Interviewer: The target is a CHY-type domain-containing protein from Streptococcus: MENSKSTITRKTFRKQEPDVLGKTIASTPCLPVAQIHGLLVDKESRCQHYHSPLDIVALKCYDCQKYYACYQCHDHIEDHRFRAYPCHIRQDKVVICGVCLHEMTIENYQKSISCPHCHSRFNPACSKHYDIYFAK

The starting binder is a nanobody: EVQLVESGGGLVQPGGSLTLSCAASGFTVSDSNMAWYRQAPGKKRELVAGINTDGGTYYMDSVKGRFTISRDNAKNSVYLQMNSLRAEDTAVYYCATPQLSLDGLEQVWGQGTLVTVSS

Predicted structure:
């Protein structure tokens, strides 16, 4: 009659779910997690305020350092106003493609008509909002 | 819950071929942009290939013509066919997809599958 296994004593200081490597940030194997915040309407960074097929970028607020689909989404969610990112900080990634999550500098974004990685077209009308997102 | 499970990695000689698979659950692959990334030890993660919801594909320059991403909607899976493998293709390969959550748009990652290209 040898059918019962002794209870295996396990010490877990942190709960780990084996084989459950879902969406959690803590279970991702040391890869950067790019997040785009906002009142999103799809999986390509379009939001309630801007959702044409070409509205596929998100922009970083200088103060909170988070990507938002637009400044209105940011101001709805955060307790501070969207802060334009200084253009003189030329090496920082400030714009993210909502299609492939490729990050780019302000200069690379402004001189491109499409994402350098996935080739999705950017909205050319976004230049009308440059003063909101980028500080000279 | 959205999950991605990669498989098909292994040891292969230079010039050889491998097919990686990414089985998805909790969402329909045709409704999401899907991508393969890779990370070699001590290196930054890099985008390898992607397939958009409209079926458009894109590749990093060093794999164009050698790698092919594809989607099988009936199996809810994405594949990476890797031909003419080189030593510099050695990496852990990850399947990834952006998903909506209460916290915004974020990548969901699989666990990864190791590809080793060695003589």
């Amino acid at each position: 009659m040898e059918n019962s296994k002794s209870t295996i004593t396990r010490k877990t200081f942190r709960k780990q779910e084996p084989d459950v490597l879902g969406k959690t940030i803590a279970s991702t194997p040391c890869l950067p997690v790019a997040q785009i915040h906002g009142l999103l309407v799809d999986k390509e960074s379009r939001c309630q305020h801007y959702h044409s097929p070409l509205d596929i970028v998100a922009l970083k607020c200088y103060d909170c350092q988070k990507y938002y689909a637009c400044y209105q989404c940011h101001d709805h969610i955060e307790d501070h106003r969207f802060r334009a990112y200084p253009c003189h900080i030329r090496q920082d990634k400030v714009v993210i493609c909502g299609v492939c999550l490729h990050e780019m500098t302000i200069e690379n974004y402004q001189k491109s008509i499409s994402c350098p990685h996935c080739h999705s077209r950017f909205n050319p009308a976004c230049s009308k909002h440059y003063d909101i997102y980028f500080a000279k | 819950e959205v999950q991605l499970v990669e498989s098909g990695g292994g040891l292969v000689q230079p010039g050889g071929s491998l097919t990686l698979s990414c089985a998805a659950s909790g969402f329909t692959v045709s409704d999401s942009n899907m991508a393969w990334y890779r990370q070699a030890p001590g290196k930054k993660r890099e985008l390898v290939a992607g397939i958009n919801t409209d079926g458009g594909t894109y590749y990093m320059d060093s794999v164009k013509g050698r790698f092919t991403i594809s989607r099988d909607n009936a199996k809810n899976s994405v594949y990476l066919q890797m031909n003419s493998l080189r030593a510099e293709d050695t990496a852990v390969y990850y399947c990834a997809t952006p998903q909506l959550s209460l916290d915004g748009l974020e990548q969901v990652w699989g666990q990864g599958t190791l590809v080793t290209v060695s003589s």

Where do they meet?

Designer: Mostly on target loops, around Leu31 to Arg46, Gly98 to Cys100 and His117 to Ser120, plus Leu101 on a strand. The binder's CDR3 supplies much of the interface, helped by CDR1, CDR2 and the framework. Numbering is sequential along each chain, not by an antibody scheme. Every structure and binding outcome here is computed, not measured.

Interviewer: What does p.Gln99Tyr do in CDR3?

Designer: Computed binding goes down. Gln99 lies against target Lys43 and hydrogen-bonds to it, whereas the mutant has no reliable pose. A rigid ring may be unable to reproduce that bond.

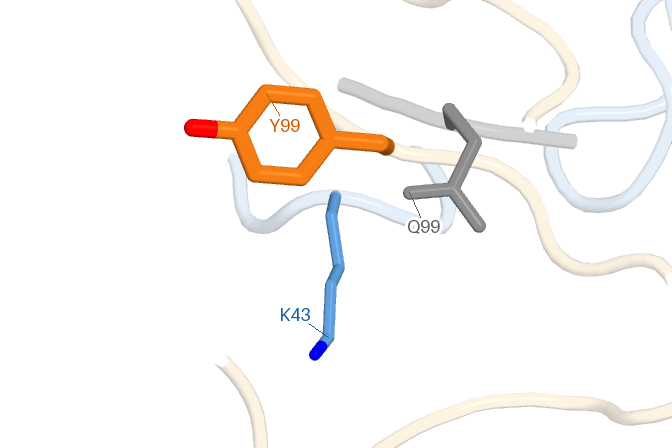
The p.Gln99Tyr site with target Lys43, showing the old side chain in gray, the new one in orange and the target in blue. The close-ups each come from a single predicted structure, whose polar contacts are dashed; the text counts only contacts that most of the models share.

Interviewer: And next door, p.Leu100His?

Designer: It ranks worse. Leu100 nestles against target Leu40, Asp42 and Lys43. Histidine's placement is uncertain, but a polar ring plausibly suits the hydrocarbon parts of that patch less well.

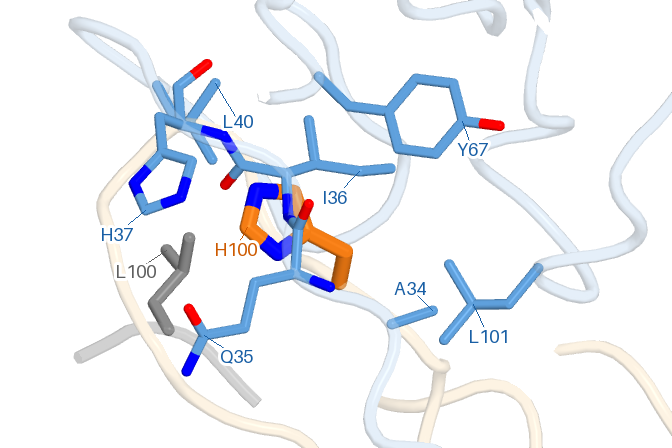
The p.Leu100His mutant overlaid on the parent's pose, with target Ile36, His37 and Leu40.

Interviewer: What about p.Asn52Leu in CDR2?

Designer: The calculation disfavors it. Asn52 only grazes target Val99 and Ser120, and the mutant cannot be placed reliably, so the contacts don't explain the loss.

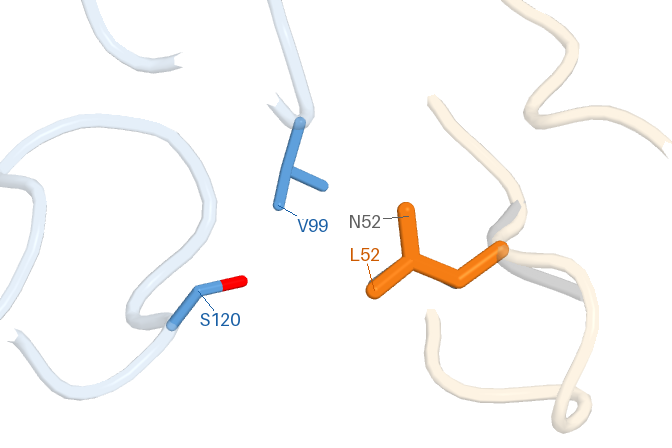
The p.Asn52Leu mutant overlaid on the parent's pose, with target Val99 and Ser120.

Interviewer: How do p.Leu100Arg and p.Gln107Ile fare together?

Designer: This CDR3 pair is predicted to bind more weakly. In the parent, Leu100 meets the patch around target Leu40, and Gln107 rests on target Leu101. The new contacts are uncertain. A charge at 100 could be costly, but either mutation may be responsible.

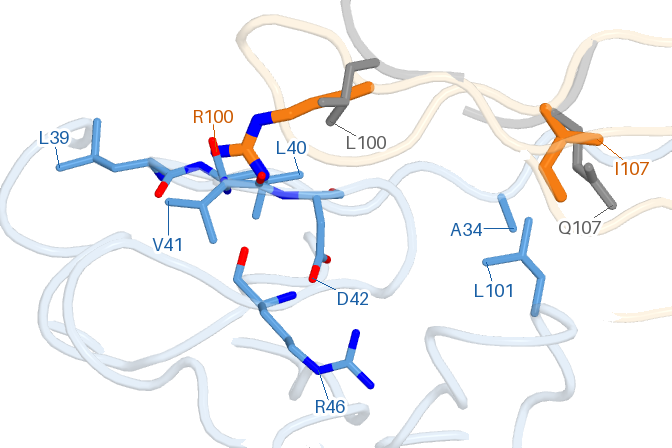
Mutations p.Leu100Arg and p.Gln107Ile overlaid on the parent's pose, with target Leu40, Asp42 and Leu101.

Interviewer: What happens with p.Glu106Leu in CDR3?

Designer: It ranks worse. Glu106 touches target Gln35 and hydrogen-bonds to it. Leucine's side chain cannot make that bond, though without a dependable pose its shape is just as plausible a cause.

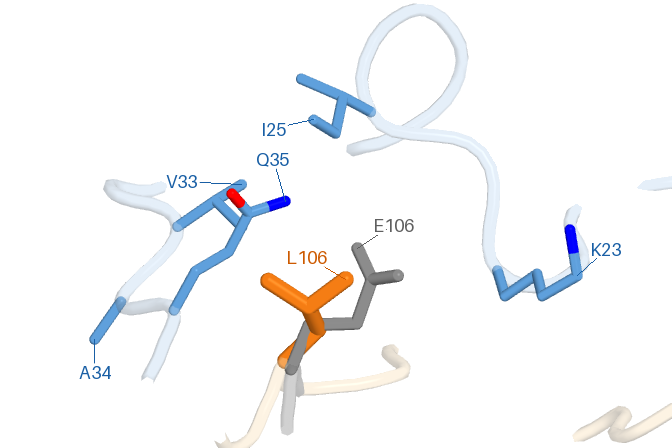
The p.Glu106Leu mutant overlaid on the parent's pose, with target Ala34 and Gln35.

Interviewer: And p.Gln99Trp?

Designer: Computed binding falls. The glutamine that bonds to target Lys43 is gone, and no clear arrangement emerges. Both tyrosine and tryptophan lose here, suggesting that a slim polar side chain fits better than an aromatic one.

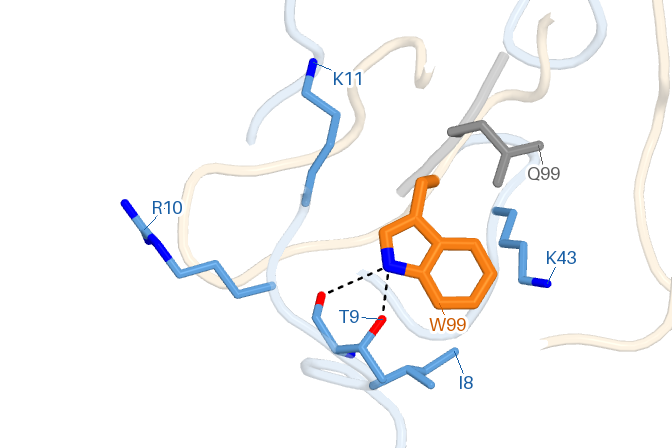
The p.Gln99Trp site with target Arg10, Lys11 and Lys43.

Interviewer: What does p.Pro98Gln do?

Designer: It is disfavored by the calculation. Pro98 sits against target Leu101, while glutamine's contacts are unresolved. Proline restricts the backbone, so it may shape CDR3 as well as offering a nonpolar surface.

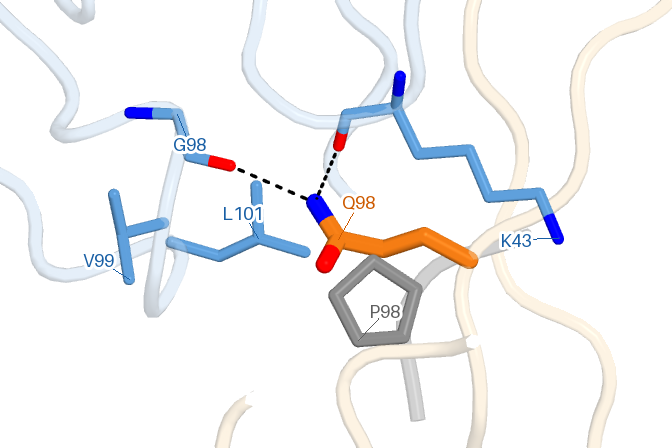
The p.Pro98Gln site with target Lys43, Val99 and Leu101.

Interviewer: How about p.Leu105Arg, also in CDR3?

Designer: Weaker binding is predicted. Leu105 makes a backbone-to-backbone hydrogen bond with target Ile36 and fits against both Ile36 and Lys43. The mutant's pose is uncertain, but arginine would probably bring positive charge near that lysine and spoil a nonpolar fit.

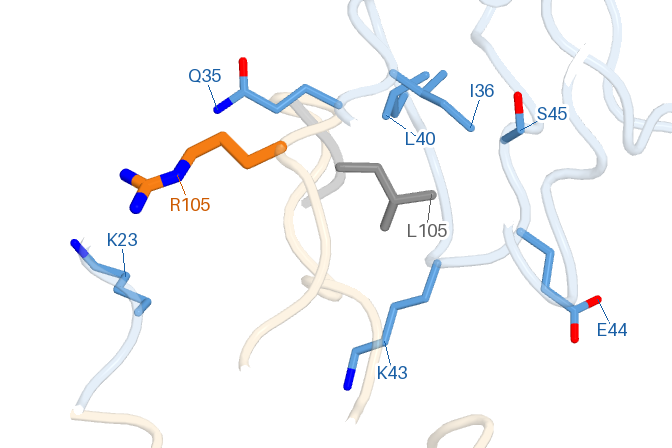
The p.Leu105Arg mutant overlaid on the parent's pose, with target Ile36 and Lys43.

Interviewer: And p.Asp103Glu in the same loop?

Designer: It ranks better and replaces the starting design as the parent. Both residues hydrogen-bond to target His37 through their own backbone. Glutamate keeps the charge and adds reach, and the pose shifts, but no new contact explains the gain.

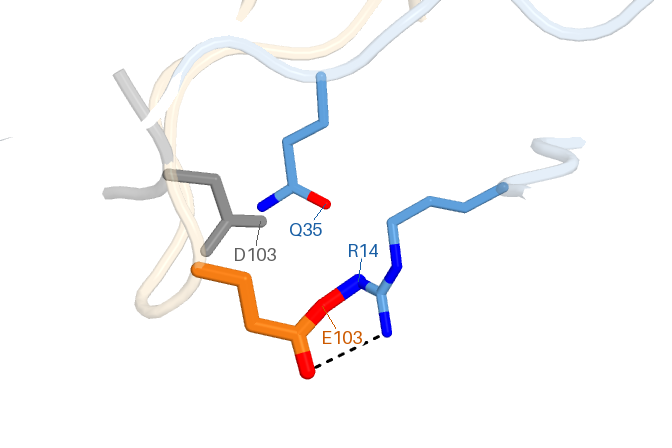
The p.Asp103Glu site with target Arg14 and Gln35.

Interviewer: What about p.Ser32Tyr in CDR1 with p.Glu103Phe?

Designer: Computed binding drops sharply. The parent's Ser32 hydrogen-bonds to target Lys43, and its Glu103 backbone to target His37. The mutant has no trustworthy pose. Either bulky ring might disrupt the fit, and their effects can't be separated.

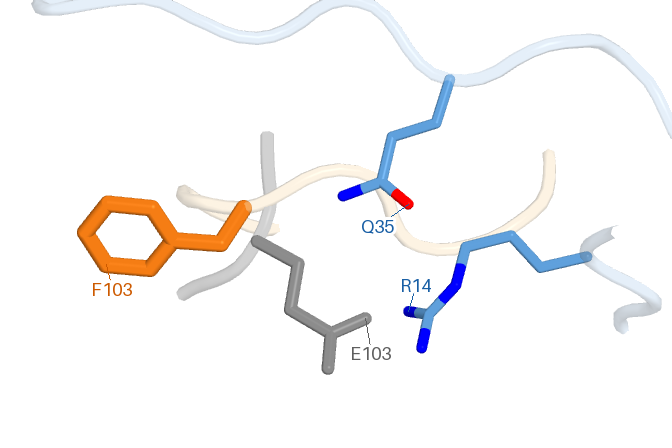
The p.Glu103Phe mutation overlaid on the parent's pose, with target Arg14 and Gln35.

Interviewer: And p.Leu100Val with p.Leu105Val?

Designer: That mutant ranks far worse. Between them, the leucines cover target Ile36, Leu40, Asp42 and Lys43, while the valines cannot be located with confidence. Valine is nonpolar but shorter, so reach may matter at one or both positions.

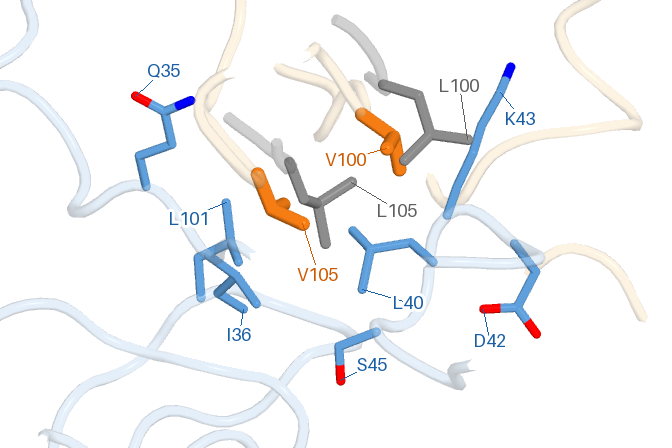
Mutations p.Leu100Val and p.Leu105Val overlaid on the parent's pose, with target Ile36, Leu40, Asp42 and Lys43.

Interviewer: What comes of p.Ser32Ala with p.Leu105Ser?

Designer: The calculation strongly disfavors it. Alanine lacks the hydroxyl that bonds to target Lys43, and serine lacks the hydrocarbon bulk that meets target Ile36 and Lys43. Either loss could matter, and the new geometry is unclear.

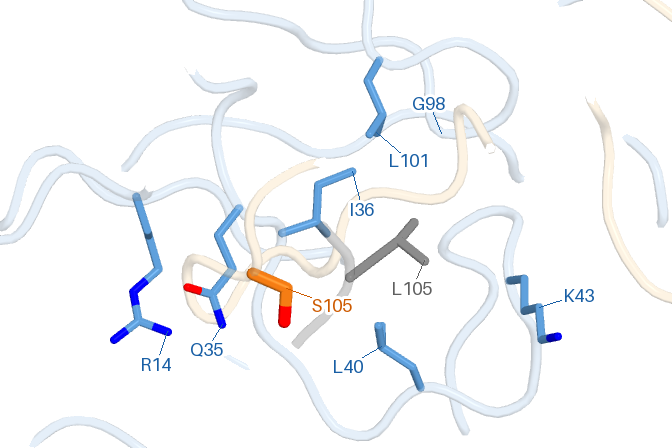
The p.Leu105Ser mutation overlaid on the parent's pose, with target Ile36, Leu40 and Lys43.

Interviewer: How does p.Glu106Ile fare?

Designer: Computed binding goes up, and the mutation is kept. In this parent, Glu106 only brushes target Gln35 and Leu101. Isoleucine settles against Gln35, the pose moves, and binder Asn33 gains a hydrogen bond to the backbone of target Val99. Leucine may have lost here because it branches differently, or because it replaced a glutamate that still bonded to Gln35.

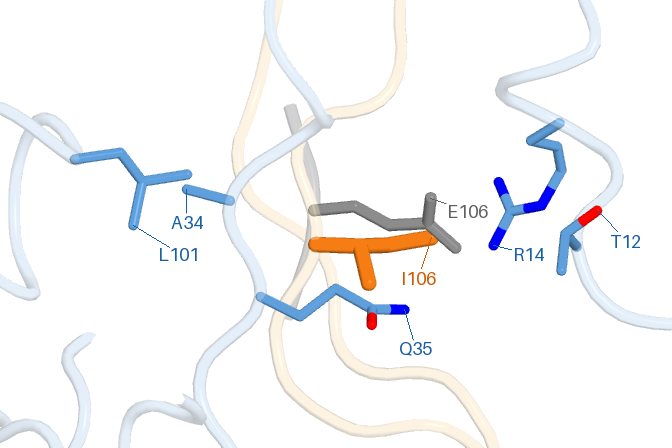
The p.Glu106Ile site with target Gln35 and Leu101.

Interviewer: What about p.Thr53Arg in CDR2?

Designer: It is predicted to bind more tightly and becomes the parent. Thr53 scarcely reaches target Glu44, whereas the longer, positive arginine forms a salt bridge with it. That apparently outweighs the like charge of target Arg46 nearby. The pose adjusts, and binder Asn33 now also rests against target Val99.

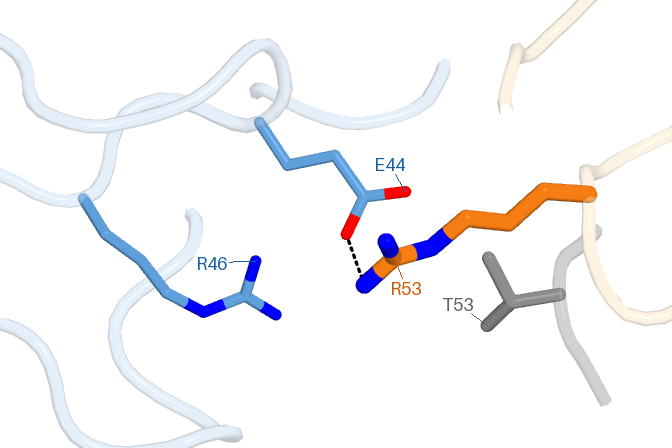
The p.Thr53Arg site with target Glu44 and Arg46.

Interviewer: And p.Gln107Met?

Designer: Computed binding is essentially unchanged, so the parent stays. The pose shifts, but methionine leans on target Leu101 just as glutamine does.

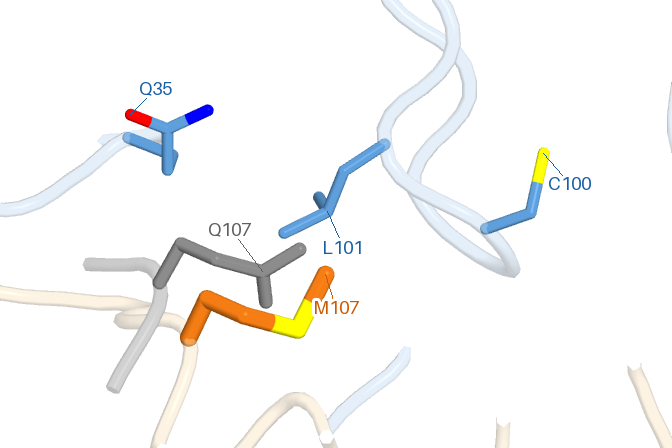
The p.Gln107Met site with target Gln35, Cys100 and Leu101.

Interviewer: What if p.Leu102Ser accompanies p.Gln107Met in CDR3?

Designer: The pair ranks better, and both are carried forward. Leu102 only skims target Ser4, Lys5 and Ser6, serine makes no lasting contact, and position 107 stays on target Leu101. As the pose shifts, binder Leu105 gains contact with target Glu44, Ser45 and Leu101. Since methionine alone makes little difference, serine may be letting the loop reseat, though it could need methionine to do so.

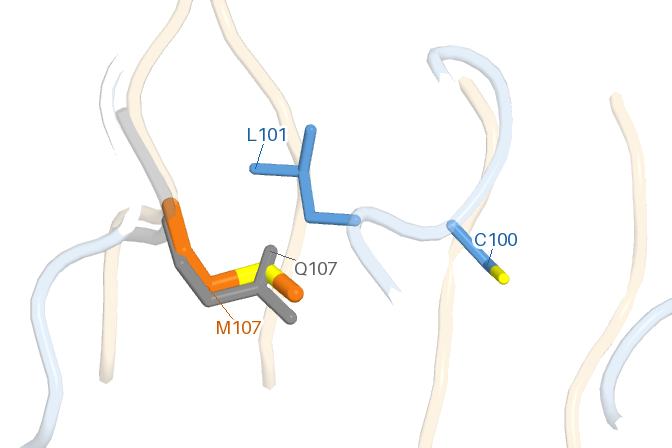
The p.Gln107Met site with target Cys100 and Leu101, the old binder overlaid on the new pose.

Interviewer: Which design is best overall?

Designer: The one carrying p.Thr53Arg, p.Leu102Ser, p.Asp103Glu, p.Glu106Ile and p.Gln107Met. It ranks far better than the start, and its interface is modelled with confidence: EVQLVESGGGLVQPGGSLTLSCAASGFTVSDSNMAWYRQAPGKKRELVAGINRDGGTYYMDSVKGRFTISRDNAKNSVYLQMNSLRAEDTAVYYCATPQLSSEGLIMVWGQGTLVTVSS

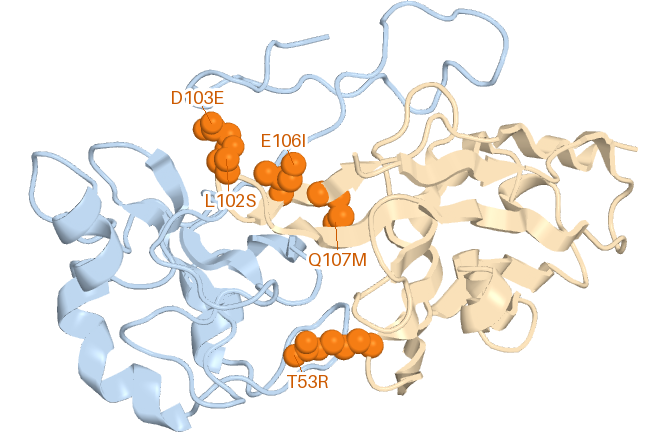
The final complex, with the target pale blue, the binder pale orange and side chains that differ from the start as orange spheres.

Interviewer: So what does this target want from a binder?

Designer: The predictions favor leucines at binder positions 100 and 105 against the target's Ile36, Leu40 and Lys43, with binder Pro98 on target Leu101. Around them they favor polar partners: binder Ser32 and Gln99 for target Lys43, and binder Asn33 and Arg53 for target Glu44. Elsewhere in CDR3, they prefer glutamate at 103, isoleucine at 106 beside target Gln35, and serine at 102 paired with methionine at 107.

They disfavor aromatics at binder position 99, glutamine at 98, histidine at 100, arginine at 105, and leucine at 52 or, in the starting design, 106. Shortening both central leucines is strongly disfavored, as are the pairs that replace Ser32, although those losses cannot be assigned to a single mutation.